# Side-chain swaps in a minibinder for a heavy metal-responsive regulator

The target was a heavy metal-responsive transcriptional regulator from Actinomycetota, possibly a single domain of that protein.

Target sequence: MVATISQVASEVGVRPDTIRYYERVGLLPSPDRSPNGYRAYGEEDVERLRFIRGAQRFGLKLRDIRELLAIRDRGVCPCGHTAELVKKRLADLDAQLANLKRLRGEMARLSETLPSDKVGEGQPWPCDVQFIRTGGGETND

Starting binder sequence: GLSAAELARRVIRLKDPIERGELMLEVAAKGDKEALKIFLDVLEEDSSSKERRELAEDFKAVVRDVAGIEAEELQ

Here is the predicted structure of the unmutated complex.
Amino acid sequence: MVATISQVASEVGVRPDTIRYYERVGLLPSPDRSPNGYRAYGEEDVERLRFIRGAQRFGLKLRDIRELLAIRDRGVCPCGHTAELVKKRLADLDAQLANLKRLRGEMARLSETLPSDKVGEGQPWPCDVQFIRTGGGETND
Amino acid sequence: GLSAAELARRVIRLKDPIERGELMLEVAAKGDKEALKIFLDVLEEDSSSKERRELAEDFKAVVRDVAGIEAEELQ
């Protein structure tokens, strides 16, 4: 079945300029042309676009998506490479969570040591609260 | 960090479409609206070539997809 760029865009839930972008970066092959010169797409293009969108949602880089598509285009399941990328992405997410947990802990501890807005009211500058004086900058004890 | 203008000039110089796309995605994800406007302005400084017009079009598509910001909001 042959579809226009607008029909494919509607089917996938993107705009036509997103499809052109994918073509220009090399994730989607150049489409066949209709006798009238319009881009002509098929069901394989829709499936490919959904794959690209899904992979981007999980945070895979464009070069990794290109590699998965290249394996698929050779008629081979990219199963092993996908599993590798998923593991790598999970490790990155775990690191991000650890950093956020550490930062949250630091802010929670700081919140316990800072004066309340009522206690610090009217105190002259410079105050003797180290964080307020330095903006959280590193200092010696 | 590079300024938005410097990042745009880097995108213009990159030859690899994947590297260009990766950098545009990064800018769209991190940039505030003013940085995105500056980036697009640099891309549009030269609209005489098809390549430059396509690059600006691609950035607009990326910004909409990543940040939900329409092209007219960047003008």
């Amino acid at each position: 079945m042959v579809a226009t760029i607008s029909q494919v865009a509607s089917e996938v839930g993107v705009r036509p300029d997103t499809i052109r972008y994918y073509e220009r970066v090399g994730l989607l092959p150049s489409p066949d042309r209709s006798p009238n010169g319009y881009r002509a797409y098929g069901e394989e293009d829709v499936e490919r676009l959904r794959f690209i969108r899904g992979a981007q949602r999980f945070g895979l880089k464009l070069r990794d998506i290109r590699e998965l598509l290249a394996i698929r285009d050779r008629g081979v399941c990219p199963c092993g490479h996908t599993a590798e990328l998923v593991k790598k992405r999970l490790a990155d997410l775990d690191a991000q969570l650890a950093n956020l947990k550490r930062l949250r802990g630091e802010m929670a501890r700081l919140s316990e040591t800072l004066p309340s807005d009522k206690v610090g009211e009217g105190q002259p500058w410079p105050c003797d609260v180290q964080f307020i004086r330095t903006g959280g900058g590193e200092t010696n004890d | 960090g590079l300024s938005a203008a410097e990042l745009a000039r880097r995108v213009i110089r990159l030859k690899d479409p994947i590297e260009r796309g990766e950098l545009m995605l990064e800018v769209a994800a991190k940039g505030d609206k003013e940085a995105l406007k500056i980036f697009l302005d640099v891309l549009e400084e030269d609209s005489s070539s098809k390549e430059r017009r396509e690059l600006a079009e691609d950035f607009k598509a990326v910004v909409r997809d990543v940040a939900g910001i329409e092209a007219e909001e960047l003008q």

All structures and binding outcomes here are predictions from modelled interfaces, not measurements.

Variant 1. The binder swaps E54S+E57H+A61K ranked far lower than the starting design, which served as the reference. Glu54 and Glu57, in the binder's helix 4, had formed salt bridges with target Arg24, and Glu57 another with Arg20, while Ala61 had rested against target Asp17. The variant could not be placed reliably on the target. Removing two acids and adding a lysine probably suited this arginine-rich surface poorly.

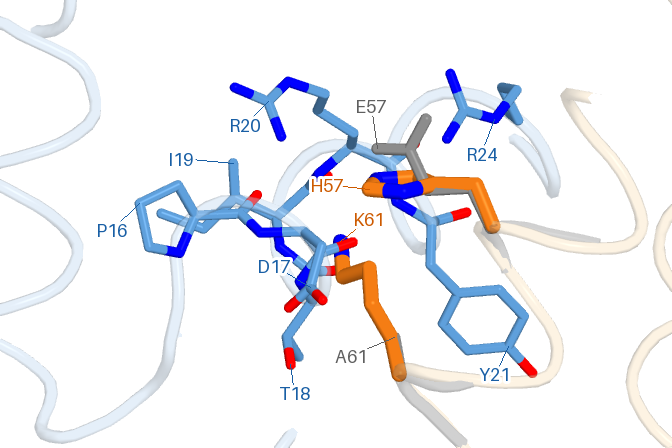
Binder swaps A61K and E57H, overlaid on the reference pose near target Asp17, Arg20 and Arg24, with old side chains gray, new ones orange and target residues blue. The close-ups each come from a single predicted structure, whose polar contacts are dashed; only those that persist from model to model count as bonds in the text.

Variant 2. The predicted effect of E22D+V62I was positive, and this variant became the reference. In binder helix 2, Asp22 kept the glutamate's contacts with target Lys61 and Leu62 and its hydrogen bonds to the backbone of Leu62 and Arg63, and added a salt bridge with Arg63. Binder Ile62 met target Tyr21, as valine had. Elsewhere, binder Asp16 paired with target Arg66 and binder Ile18 reached target Leu27, although binder Glu54 and Glu57 lost their salt bridges. Neither swap could be credited alone.

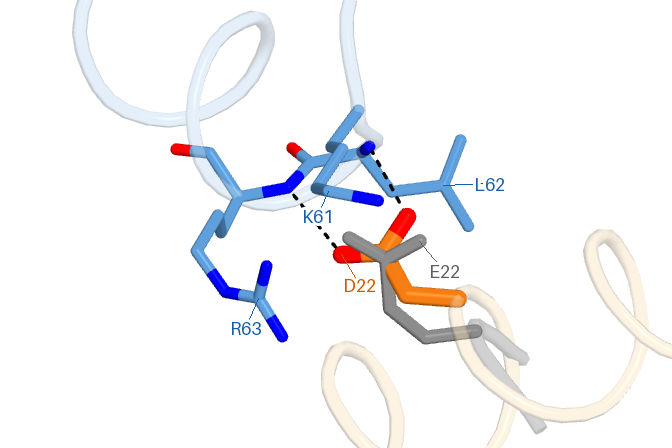
Binder swap E22D beside target Lys61, Leu62 and Arg63.

Variant 3. D22A+E26L+E70D was predicted to be very harmful, and no dependable pose emerged. Alanine could not supply the side-chain hydrogen bonds or charge of binder Asp22, and leucine could not replace the salt bridge from Glu26 to target Lys61. The third swap shortened a loop acid that had paired with target Arg15. Stripping two neighbouring carboxylates was a plausible cause.

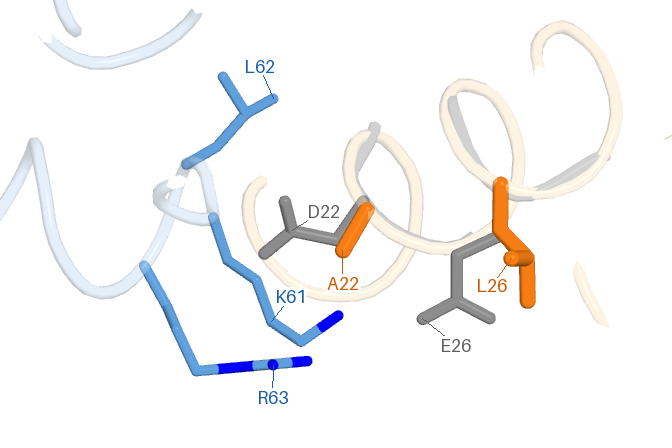
Binder swaps D22A and E26L, overlaid on the reference pose near target Lys61, Leu62 and Arg63.

Variant 4. L25E+S49D+V66K ranked higher and was carried forward as the reference. Binder Leu25 had touched only target Leu62, whereas Glu25 kept that contact, lay against target Tyr21 and hydrogen-bonded to both Tyr21 and Gln56. Binder Lys66 just grazed Gln56, and loop position 49 had no lasting target contact before or after. The new hydrogen bonds were the likeliest source of the gain, although the swaps were not separated.

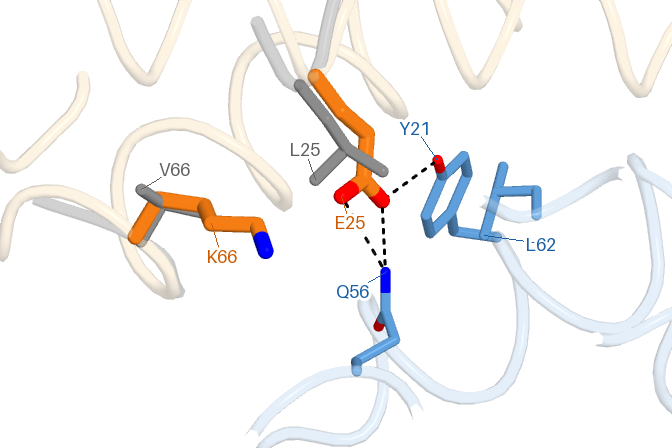
Binder swaps L25E and V66K with target Tyr21, Gln56 and Leu62.

Variant 5. G21Y+D58N had a strongly negative predicted effect and left the binding pose uncertain. Binder Gly21 had sat just within reach of target Tyr21 and Leu62, where a large ring may not have fitted. Binder Asp58 had contacted Tyr21 and formed a salt bridge with target Arg24, a pairing unavailable to neutral asparagine.

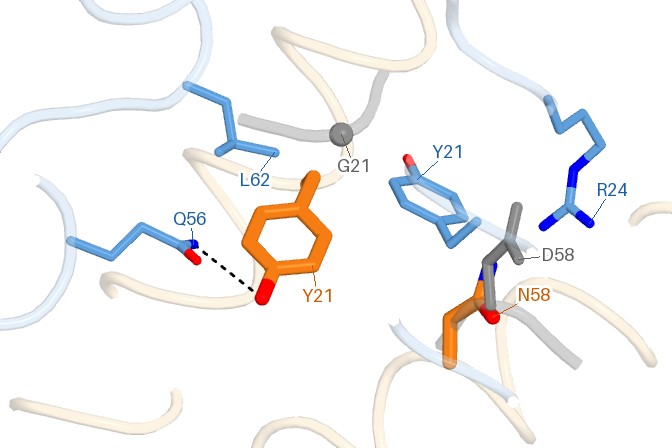
Binder swaps D58N and G21Y near target Tyr21, Arg24 and Leu62.

Variant 6. With D22L+E25Q, the design ranked far below the reference and had no trustworthy pose. Leucine offered nothing to accept the hydrogen bonds that binder Asp22 had received from the backbone of target Leu62 and Arg63. Glutamine preserved the length of binder Glu25 but removed its charge beside target Tyr21 and Gln56. Both polar anchors of helix 2 were thus altered together.

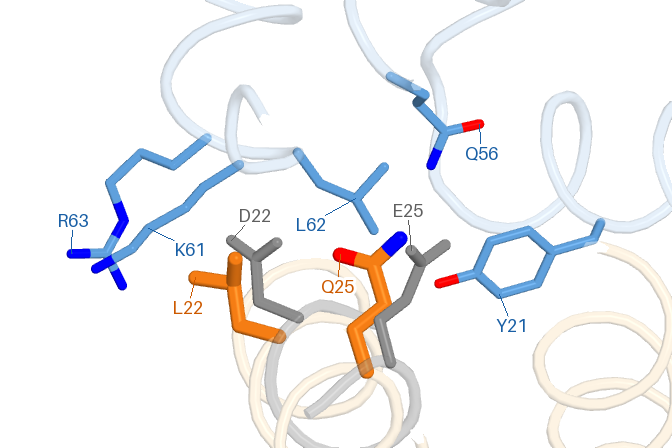
Binder swaps D22L and E25Q near target Tyr21, Gln56, Leu62 and Arg63.

Variant 7. D22E+A61L was predicted to be harmful. Binder Glu22 retained the backbone hydrogen bonds and the salt bridge with target Arg63, but no longer touched Lys61. Binder Leu61 spread beyond target Asp17, the alanine's partner, to Thr18 and Tyr21. Meanwhile, binder Glu25 lost its packing against Tyr21, and binder Asp65 its salt bridge with target Arg53. The added bulk may have displaced useful neighbouring contacts.

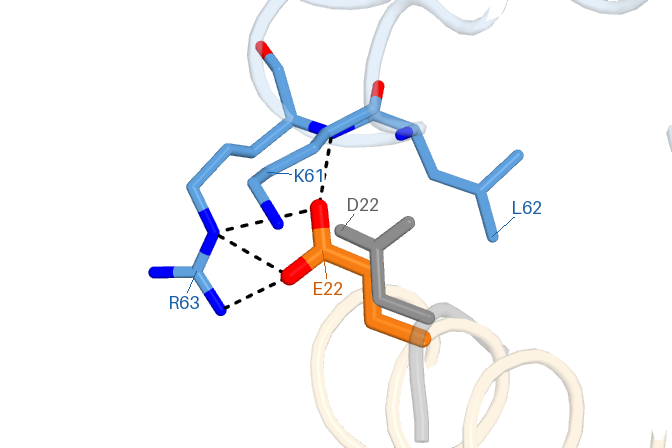
Binder swap D22E with target Lys61, Leu62 and Arg63.

Variant 8. E25Q+E57R+I62T ranked lower than the reference. Binder Gln25 still hydrogen-bonded to target Gln56 and touched Leu62, but lost Tyr21, which the smaller Thr62 also only brushed. Binder Arg57 put a positive charge against target Arg24, where glutamate had made faint contact. A looser hold on Tyr21 and charge repulsion could both have contributed.

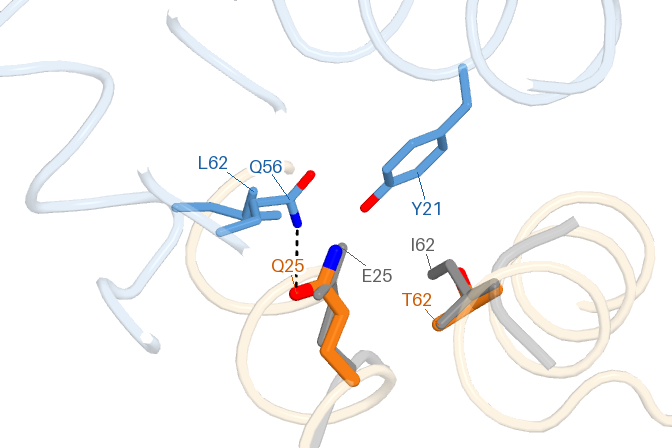
Binder swaps E25Q and I62T around target Tyr21, Gln56 and Leu62.

Variant 9. For G21I+D58S, the predicted effect was large and negative. Binder Ile21 made fuller contact with target Tyr21 and Leu62 than glycine had and reached Val25, but binder Glu25 stopped packing against Tyr21. Binder Ser58 offered target Arg24 a hydrogen bond in place of a salt bridge. The extra hydrophobic contact apparently did not offset these losses.

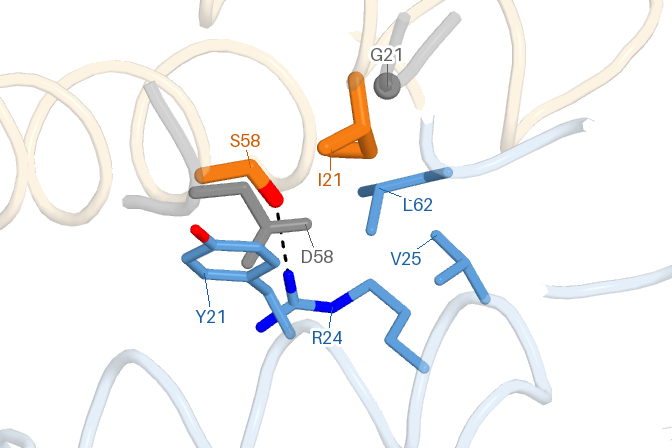
Binder swaps G21I and D58S with target Tyr21, Arg24, Val25 and Leu62.

Variant 10. The pair E25D+K66R was predicted to be harmful. Binder Asp25 had the same charge as glutamate but held none of its contacts with target Tyr21, Gln56 or Leu62, and binder Arg66 lost the lysine's marginal contact with Gln56. This suggested that position 25 needed reach, with aspartate one methylene too short.

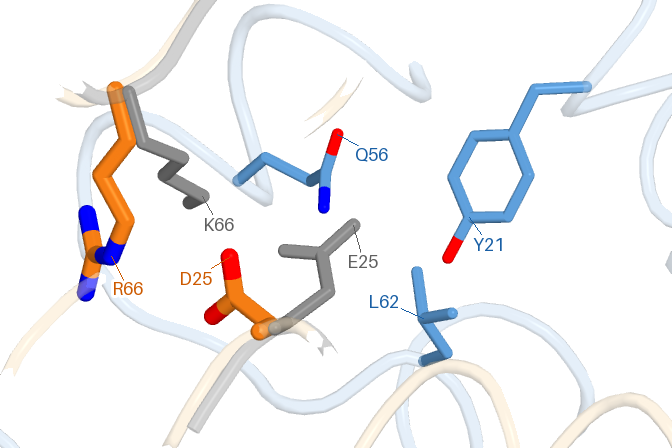
Binder swaps E25D and K66R near target Tyr21, Gln56 and Leu62.

Variant 11. D16Y+E25L ranked much lower. In a binder loop, Tyr16 gave up the aspartate's salt bridge with target Arg66 and found no stable partner. Binder Leu25 again touched only target Leu62, without the hydrogen bonds to Tyr21 and Gln56. The result fitted a preference for acids at both positions, without showing which mattered more.

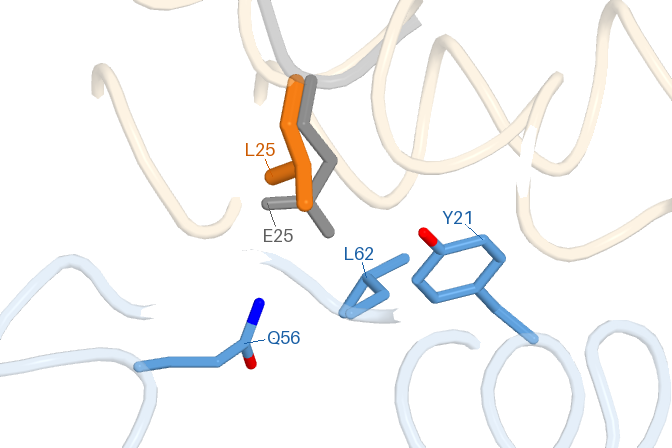
Binder swap E25L beside target Tyr21, Gln56 and Leu62.

Variant 12. A strongly negative effect was predicted for I18M+D22N+E54R. Binder Ile18 had nestled among target Val25, Leu27, Leu62, Arg63 and Arg66, and methionine lost Val25 and Arg63. Binder Asn22 kept the hydrogen bond to the Arg63 backbone, but neither the one to Leu62 nor the salt bridge. Binder Arg54 left target Arg24, and the bridge from binder Asp16 to Arg66 also disappeared. Even conservative swaps seemed to loosen helix 2, though the charge reversal may have shared responsibility.

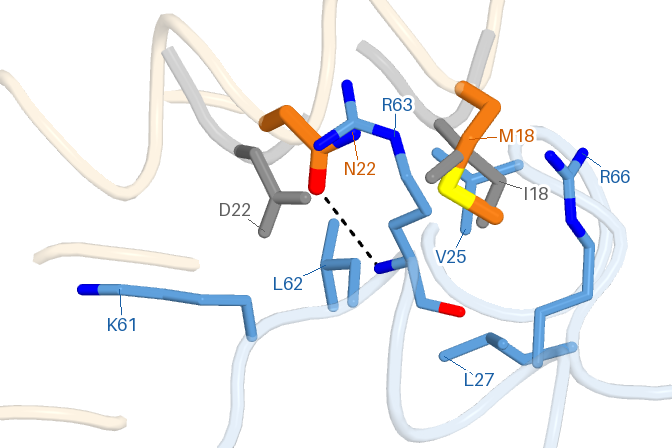
Binder swaps I18M and D22N among target Val25, Leu27, Leu62, Arg63 and Arg66.

Variant 13. G21I+D22W was predicted to be highly harmful, with no reliable placement on the target. Two bulky side chains replaced binder Gly21 and Asp22 next to target Leu62. Isoleucine at 21 had still allowed a pose in variant 9, so the tryptophan, which could not reproduce the aspartate's bonds to the target backbone and Arg63, probably added to the disruption.

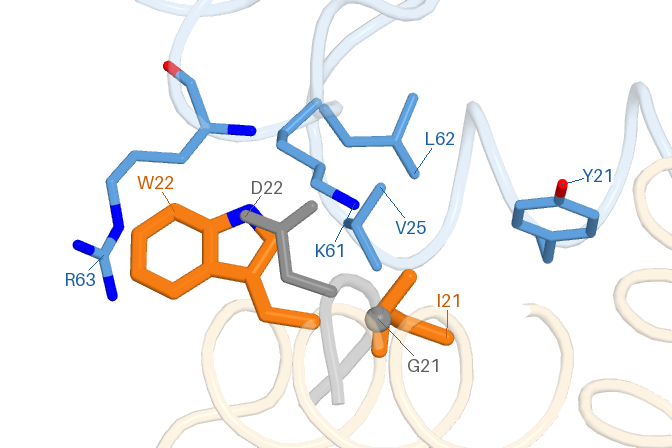
Binder swaps D22W and G21I near target Tyr21, Lys61, Leu62 and Arg63.

Variant 14. The predicted effect of E54D+I62M was negative. Binder Asp54 stayed against target Arg24 and gained a salt bridge with it, while binder Met62 contacted target Tyr21 as isoleucine had. The only listed loss was the packing of binder Asp58 against Arg24, so the contacts did not clearly explain the outcome.

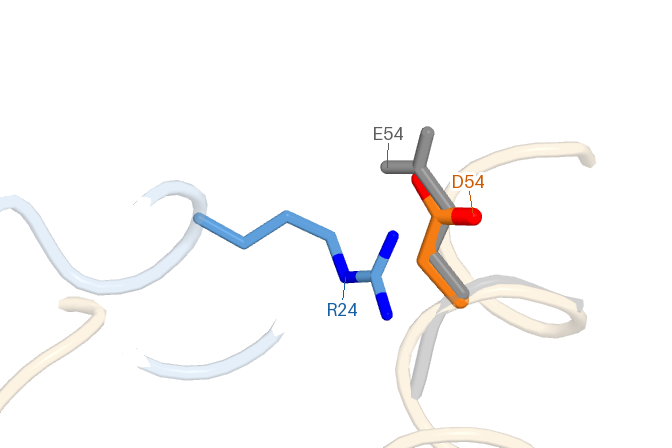
Binder swap E54D beside target Arg24.

Variant 15. E25R+D65E fell to a far lower rank. Binder Arg25 touched target Gln56 and Leu62 and hydrogen-bonded to the Leu60 backbone, but lost the glutamate's hydrogen bonds to Tyr21 and Gln56. Binder Glu65 traded the aspartate's salt bridge with target Arg53 for contacts with Val14 and Thr18. Binder Glu72 gained bridges to target Arg53 and Arg57, which apparently did not compensate.

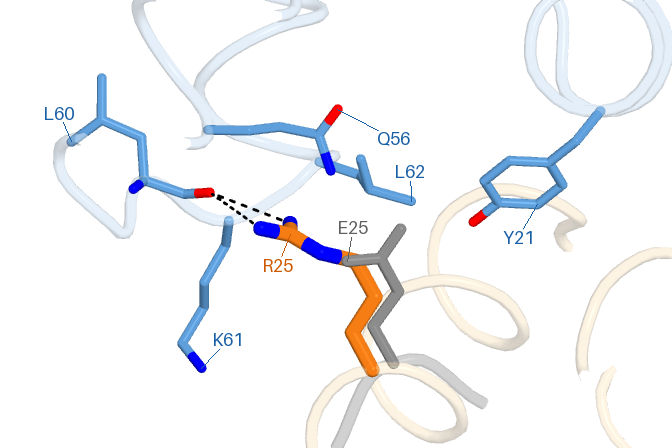
Binder swap E25R near target Tyr21, Gln56, Leu60 and Leu62.

Variant 16. P17A+R64F was predicted to be harmless, ranking about level with the reference, which was retained. Binder Ala17 met target Val25 as proline had. Binder Phe64 still lay against target Arg15, shedding both the arginine's like-charge proximity to it and a salt bridge with target Asp17, while binder Glu70 paired with Arg15. These gains and losses may have cancelled.

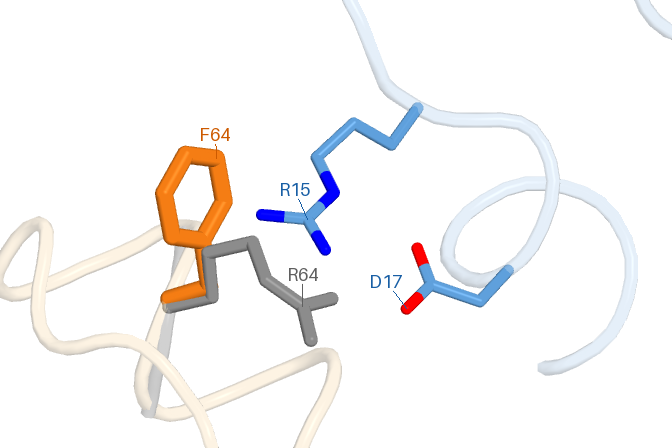
Binder swap R64F with target Arg15 and Asp17.

Variant 17. The swaps E25S+R64H ranked lower. Binder Ser25 kept none of the glutamate's contacts with target Tyr21, Gln56 and Leu62. Binder His64 hydrogen-bonded to target Arg15 but lost the bridge to Asp17, and binder Glu57 and Glu70 gained bridges to target Arg24 and Arg15, respectively. Since position 64 had tolerated a swap in variant 16, the short serine was the likelier cause.

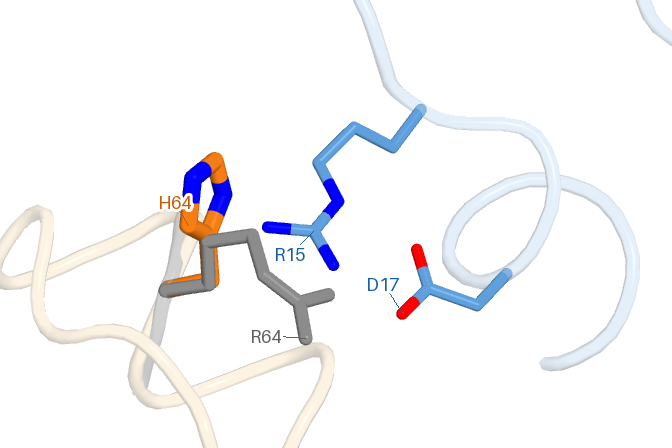
Binder swap R64H with target Arg15 and Asp17.

Variant 18. I18D+E25F+E54K was predicted to be severely harmful, and the model found no convincing pose. Aspartate introduced a charge where binder Ile18 had met target Val25, Leu27 and Leu62. Phenylalanine could not form the hydrogen bonds of binder Glu25, and lysine placed a positive charge where binder Glu54 had touched target Arg24. Any of these mismatches could have contributed.

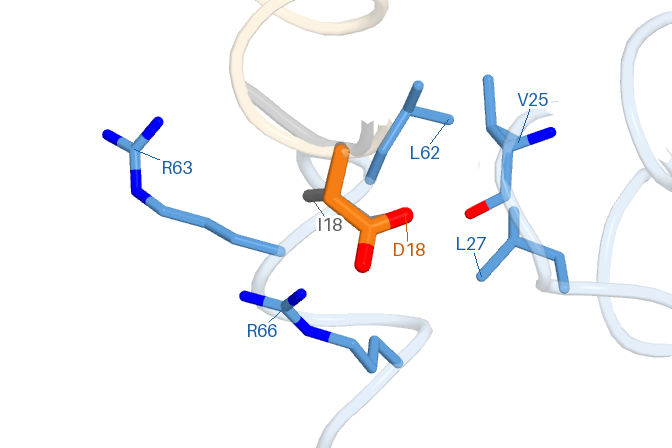
Binder swap I18D, overlaid on the reference pose among target Val25, Leu27, Leu62, Arg63 and Arg66.

Variant 4 was the best design overall, carrying E22D+L25E+S49D+V62I+V66K. It ranked far higher than the start and had a confidently predicted interface.

Final binder sequence: GLSAAELARRVIRLKDPIERGDLMEEVAAKGDKEALKIFLDVLEEDSSDKERRELAEDFKAIVRDKAGIEAEELQ

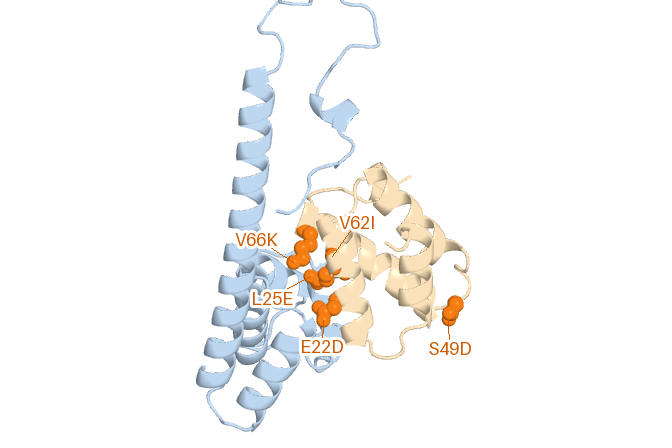
The final complex, with the target pale blue, the binder pale orange and side chains that differ from the start as orange spheres.

The predictions favored an acidic binder face with a few well-fitted hydrophobic residues, although no swap was tested alone. On helix 2, they favored isoleucine at 18 against target Val25, Leu27 and Leu62, and aspartate at 22 for the backbone of Leu62 and Arg63 and the charge of Arg63. Position 25 did best with glutamate, long enough to hydrogen-bond to target Tyr21 and Gln56. On helix 4, the preferred design placed binder Ile62 against Tyr21 and used Asp58 and Asp65 to pair with target Arg24 and Arg53, while loop residue Asp16 paired with target Arg66. Binder positions 17 and 64 appeared more tolerant.

The predictions disfavored removing the acids at binder positions 22 and 58, shortening or neutralizing Glu25, enlarging Gly21 or Ala61, and adding positive charge opposite target Arg24. Extra contacts or salt bridges did not improve predicted binding when they came at the expense of these anchors.